Mutations of a minibinder against a bacterial deaminase-reductase domain

A tyrosine on one of the target's helices marked the binding site, with a tryptophan and methionines nearby and charged residues around the edges. The target was a bacterial bifunctional deaminase-reductase C-terminal domain-containing protein, and the binder was a helical minibinder of 63 residues. Nothing was measured in the laboratory: all structures and outcomes were computed.

Target sequence: MGNIILYLHKSLDGVVSDPQRWMRFGDDMLEDALAYYDTLDTVVVGGHTYRSMAEYWQAAEKTSVSLLERAFARKINRINKIVLTRSPMELVWNHSQQLLLSDRETLIRDMEKLKRESGGKHISVESGIRTWRLFLQAGLFDEMRLFVHPVIAGQGEKLFSGLEPEVSMRLQNRIDFEGGVVLLHYRRA

Starting binder: METRLEQLKRILRNALEKEGAEGYADAKLFIAIAYMSGGGISEEEFEELKEFANELVEEAKEQ

Co-folded model of the target and the binder:
């Protein structure tokens, strides 16, 4: 049975909004993403970001001058995708399936089915502050891969505020990237 | 043929128009990815794109 992994970035002071202000992304992080994607069966994307992701990565596969970016684009364009929406939408990205959100209980059941059917590979929650918040609030995660960037953003939206009860995590691994980004890999205790 | 900069501007505008403030906020990630991956846009284009993003939000507020 596969695990649900929250895959997200934040600033040093915990901001998750406006990533163009504080995110430091480099080739070593793309190499990590390539290896990470080999462990995945499915990625979950939010309905509000789905089209932008599809447009960006499909174009990147064809036209990026970066060999690493093209290699990653090939993976994300071919991996199974579940898009979470509250209403029907056009599926413009290959290997996509829509999952209509109705209530928390149905979401939990649907995600548990995906975990059983994943062939031992994992499910990554990849997009959107609201989507990450939804999974956090529902307790629908087994692991977290959290990138901490070396910028104090000062202002912006924080992801973990309001979460109750406290959730204990156990550190599994840490990776230091050039430029001062740290990946923290936690499992739920 | 659309330049990388023109494509990113279109992605941001489409995200705002079709997905609202939430979709736009999430789409700004691609500004960072395109610049930092070393293959998408120059530093000058990155600054232009950030200014464009601010202008988009101001336009939306005026409507």
């Amino acid at each position: 049975m596969g695990n649900i992994i929250l895959y997200l970035h934040k600033s040093l002071d915990g901001v998750v909004s406006d990533p163009q202000r504080w995110m430091r992304f480099g080739d070593d992080m793309l190499e990590d993403a390539l290896a990470y994607y080999d462990t995945l069966d499915t990625v979950v994307v939010g309905g509000h970001t789905y089209r932008s992701m599809a447009e960006y990565w499909q174009a990147a596969e064809k036209t990026s001058v970066s060999l690493l970016e093209r290699a990653f684009a090939r993976k994300i364009n071919r991996i199974n995708k579940i898009v979470l929406t509250r209403s029907p939408m056009e599926l413009v990205w290959n290997h996509s399936q829509q999952l209509l959100l109705s209530d928390r209980e149905t979401l939990i059941r649907d995600m548990e089915k995906l975990k059983r059917e994943s062939g031992g590979k994992h499910i990554s929650v990849e997009s959107g502050i609201r989507t990450w918040r939804l999974f956090l609030q529902a307790g629908l995660f087994d692991e977290m891969r959290l990138f901490v960037h070396p910028v104090i953003a000062g202002q912006g939206e924080k992801l973990f505020s309001g979460l109750e009860p406290e959730v204990s995590m156990r550190l599994q691994n840490r990776i230091d990237f050039e430029g001062g980004v740290v990946l923290l890999h936690y499992r739920r205790a | 043929m659309e330049t990388r900069l023109e494509q990113l501007k279109r992605i941001l505008r489409n995200a705002l128009e079709k997905e609202g403030a939430e979709g736009y906020a999430d789409a700004k990630l691609f500004i960072a990815i395109a610049y930092m991956s070393g293959g998408g846009i120059s530093e000058e284009e990155f600054e232009e794109l950030k200014e464009f993003a601010n202008e988009l939000v101001e336009e939306a507020k005026e409507q």

Mutations refer to the binder. Each round was built on, and compared with, the current lead, which was initially the starting design.

Round 1 tested I33K in helix 2, where the isoleucine lay against the target's Y56 and W57. The substitution was predicted to reduce affinity greatly and was dropped. The variant could not be placed reliably on the target, probably because a charged amine is costly to bury beside aromatic rings.

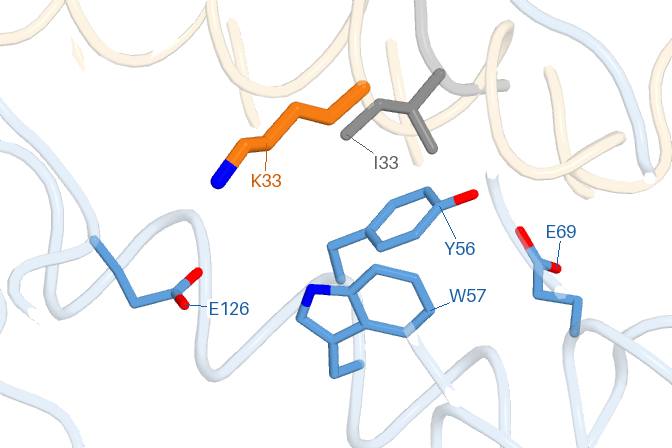
I33K with target residues Y56, W57, E69 and E126, showing the old side chain in gray, the new one in orange and the target's residues in blue. These views use one predicted model apiece and draw its polar contacts as dashes; the discussion ignores those that don't recur across predictions.

Round 2 tested E19D in helix 1, where the glutamate touched and hydrogen-bonded to the target's H48. The variant's affinity was estimated to be far higher than that of the current lead, which it replaced. The aspartate formed a salt bridge with the target's R51 instead, and the binder's N14, K18 and E22 gained contacts with the target's E55, R51 and T49, respectively. The shorter acid may have let this end of the binder settle closer.

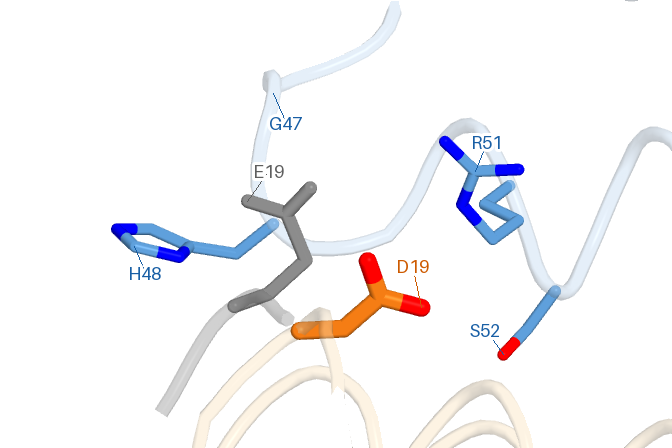
E19D with target residues G47, H48, R51 and S52.

Round 3 tested F30I in helix 2, whose phenylalanine rested on the target's S52, M53, Y56 and W57. The mutation made for a much worse predicted binder and was discarded. No dependable binding arrangement emerged. Isoleucine is hydrophobic but branches next to the backbone, a shape that may have suited this patch poorly.

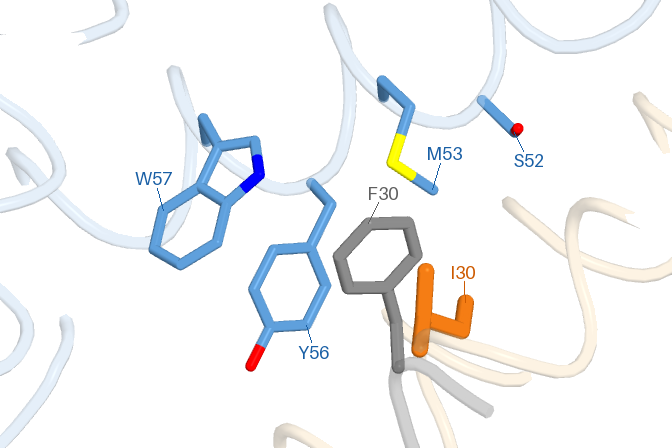
F30I with target residues S52, M53, Y56 and W57.

Round 4 tested G38W in the loop after helix 2, where the glycine only grazed the target's S66. Afterward, the binder was expected to hold the target more loosely than the current lead did, so the glycine stayed. The tryptophan reached the target's L30 and E69, and other contacts shifted, with the binder's Q7 and N14 no longer resting against the target's A59 and E55. The bulky ring may have pushed the binder off its seat.

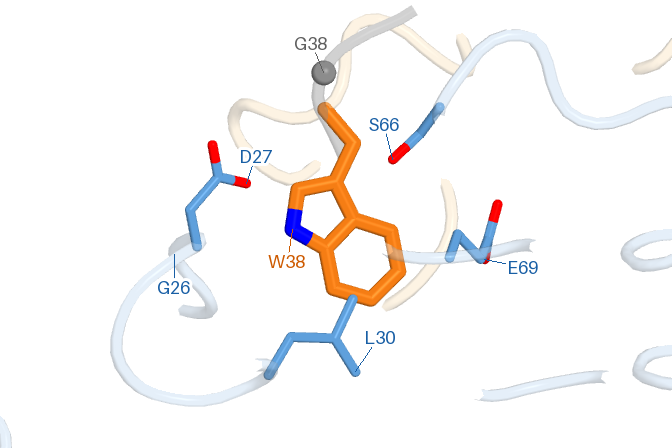
G38W with target residues G26, D27, L30, S66 and E69.

Round 5 tested N14A in helix 1, where the asparagine touched and hydrogen-bonded to the target's E55. The substitution sharply reduced predicted affinity and was not kept. Alanine made no lasting contact, and the binder's Q7 and I11 lost touch with the target's A59 and Y56. The amide's hydrogen bond probably helped hold helix 1 in place.

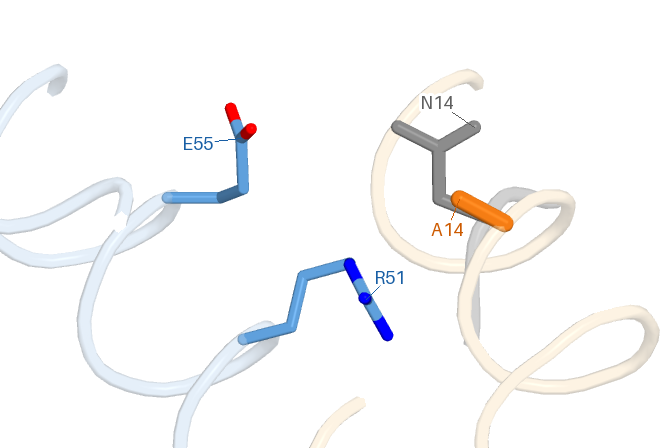
N14A with target residues R51 and E55.

Round 6 tested F30L, again replacing the ring that lay on the target's S52, M53, Y56 and W57. The variant's affinity was estimated to be higher, and it became the current lead. Leucine kept the contacts with M53, Y56 and W57, while the binder's D26 gained a hydrogen bond to the target's S52 and its R4 reached the target's T63 and S64. Smaller than phenylalanine and branched farther out than isoleucine, leucine plausibly filled the patch without crowding it.

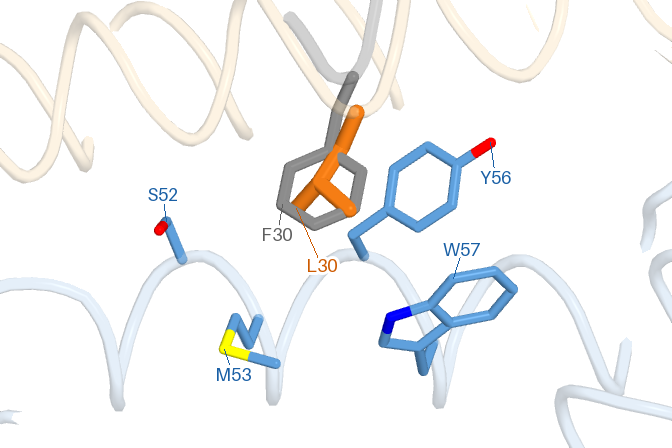
F30L with target residues S52, M53, Y56 and W57.

Round 7 tested L30R, exchanging the leucine that touched the target's M53, Y56 and W57. Against the target, this made for a worse predicted binder, and leucine was retained. Of those partners, arginine kept only Y56. Its charged tip was presumably a poor match for the nonpolar surface.

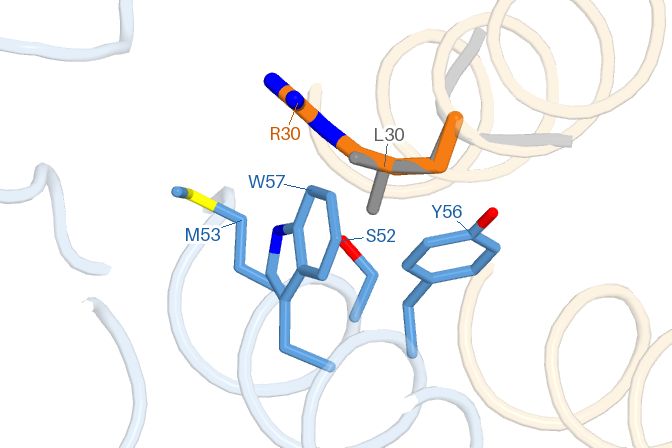
L30R with target residues S52, M53, Y56 and W57.

Round 8 tested A25S + A34S in helix 2. A25 had no persistent target contact, and A34 only brushed the target's Y56 and E69. With both mutations, the binder was predicted to hold on more tightly, and the pair was carried forward. S25 hydrogen-bonded to the target's D18 and Q20, and S34 to its Y56 and E69. Small hydroxyl groups apparently reached polar partners with little added bulk, although neither serine could be credited alone.

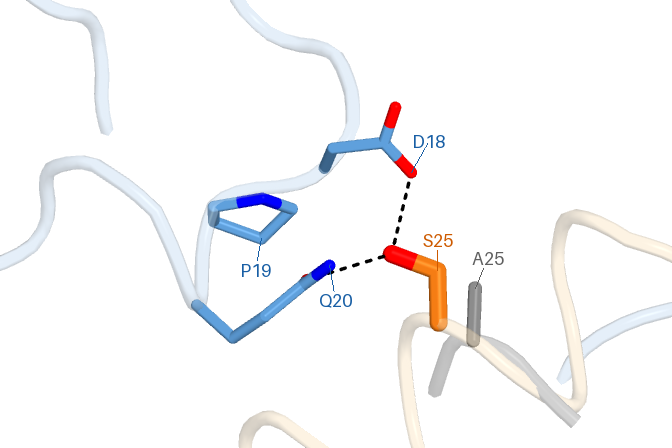
A25S with target residues D18, P19 and Q20.

Round 9 tested S37M in the loop after helix 2, where the serine sat against the target's F25 and G26. The substitution was predicted to reduce affinity and was set aside. Methionine touched the target's F25, L30 and E69, but the backbone of the binder's G38 lost a hydrogen bond to the target's D27. The longer side chain may have displaced the loop.

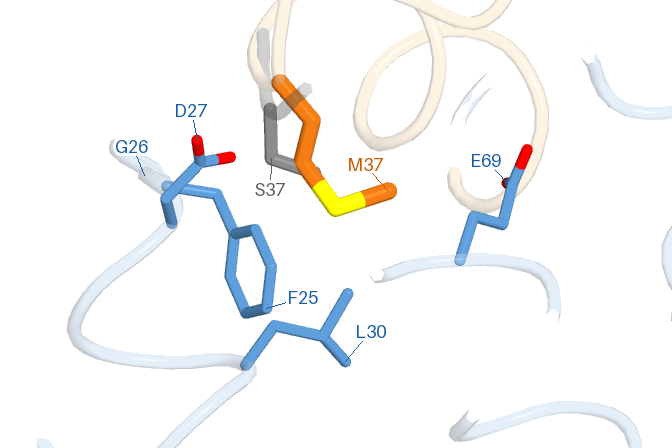
S37M with target residues F25, G26, D27, L30 and E69.

Round 10 tested I33F, at an isoleucine that by then lay against the target's M23 and F25. The variant's affinity was estimated to be far below that of the current lead, which was kept. The ring spread across the target's F25, L30, Y56, W57 and E69, while the binder's R4 lost the target's T63 and S64, and its E22 lost T49. The extra bulk seemed to disturb the fit at both ends of the interface.

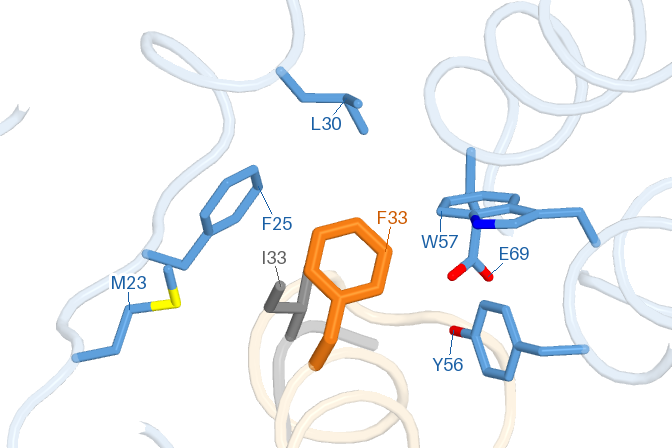
I33F with target residues M23, F25, L30, Y56, W57 and E69.

Round 11 tested R4Y + L30I. In helix 1, R4 touched the target's A60, T63 and S64 and formed a salt bridge with its E69. The binder's L30 lay on the target's M53, Y56 and W57. The pair made for a much worse predicted binder and was discarded. Y4 kept the arginine's neighbors but offered E69 only a hydrogen bond, and I30 did not reach W57. Either change could have been responsible, although isoleucine had already fared badly at position 30.

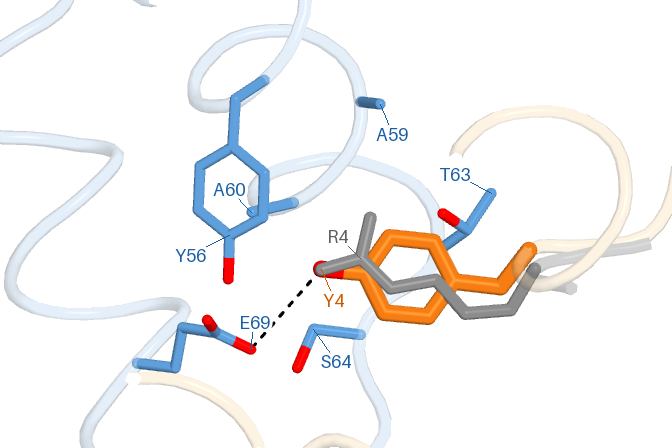
R4Y with target residues Y56, A59, A60, T63, S64 and E69.

Round 12 tested R4A + L29V, replacing that same arginine and a helix 2 leucine that rested on the target's P19 and M23. The binder was then expected to hold on far more loosely, and neither mutation was kept. It adopted a different pose, with A4 just brushing the target's Q20 and V29 against its F25 and E69. Shortening both side chains probably removed anchoring, but their separate effects were unresolved.

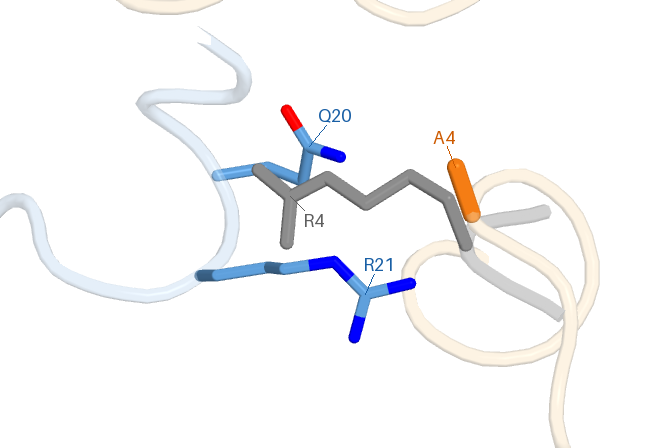
R4A with target residues Q20 and R21, with the old binder laid onto the new pose.

Round 13 tested D26M in helix 2, where the aspartate touched the target's T49 and hydrogen-bonded to its S52. The substitution enhanced predicted affinity, and the variant became the current lead. Methionine lay along the target's T49, S52 and M53, and the binder's D19 picked up a hydrogen bond to S52. A flexible nonpolar chain likely extended the hydrophobic core while S52 still had a polar partner.

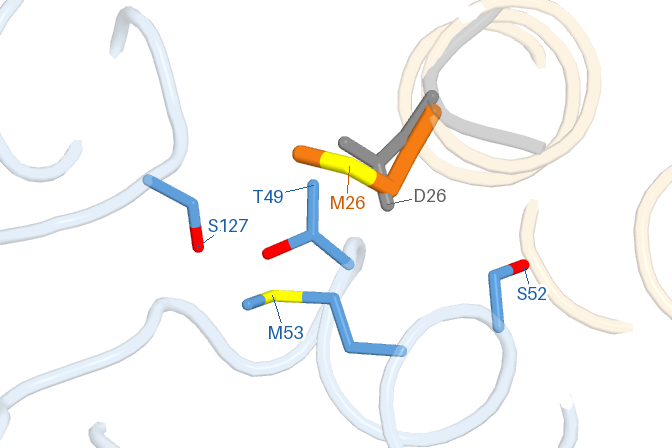
D26M with target residues T49, S52, M53 and S127.

Round 14 tested I33F on this new background, with the isoleucine still against the target's M23 and F25. The variant's affinity was estimated to be lower, by a smaller margin than in round 10, and it was dropped. The ring found the same partners as before, but hydrogen bonds from the binder's D19, G23 and S34 to the target's S52, H48 and E69 were lost. Crowding was again a plausible cause.

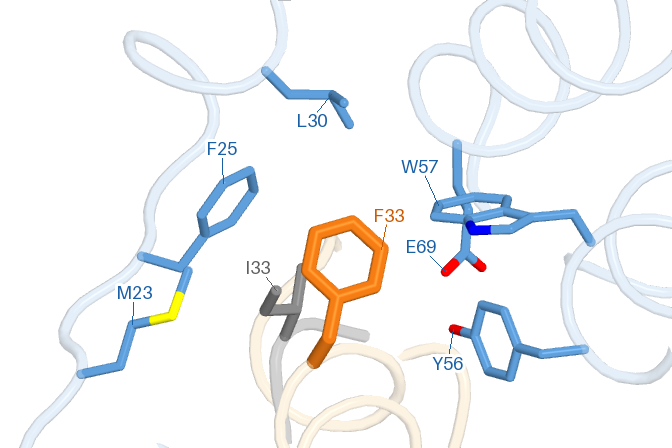
I33F on the D26M background with target residues M23, F25, L30, Y56, W57 and E69.

Round 15 tested S37M on the same background, replacing the serine beside the target's F25 and G26. It made for a worse predicted binder and was not kept. Methionine again reached the target's F25, L30 and E69, and the binder's G38 lost its backbone hydrogen bonds to the target's D27 and S66, consistent with a displaced loop.

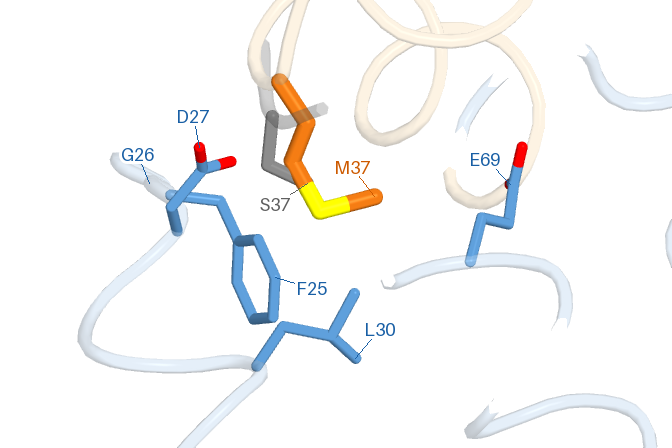
S37M on the D26M background with target residues F25, G26, D27, L30 and E69.

The best design overall was that of round 13, carrying E19D + A25S + D26M + F30L + A34S. Its interface was modelled with confidence, and its predicted affinity was far above that of the starting design.

Final binder: METRLEQLKRILRNALEKDGAEGYSMAKLLIAISYMSGGGISEEEFEELKEFANELVEEAKEQ

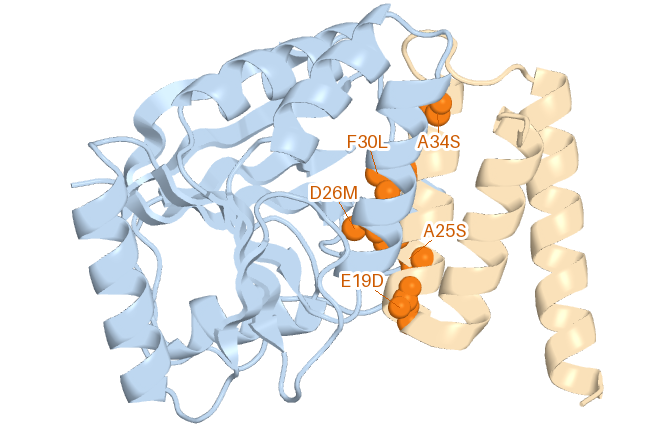
The whole final complex, with the target in pale blue, the binder in pale orange and the side chains that differ from the start as orange spheres.

The predictions favored a nonpolar core of moderate bulk on binder helix 2: methionine at 26 against the target's T49, S52 and M53, leucine at 30 against its M53, Y56 and W57, and isoleucine at 33 against its M23 and F25. Around this core, they favored aspartate at binder position 19 for the target's R51 and asparagine at 14 for its E55. Serines at binder positions 25 and 34, arginine at 4 and leucine at 29 also belonged to the preferred interface, although each was varied only in a paired mutation. The predictions disfavored positive charge at 30 or 33, isoleucine at 30, phenylalanine at 33, and large side chains at 37 or 38, where serine and glycine left the loop's backbone within hydrogen-bonding reach of the target.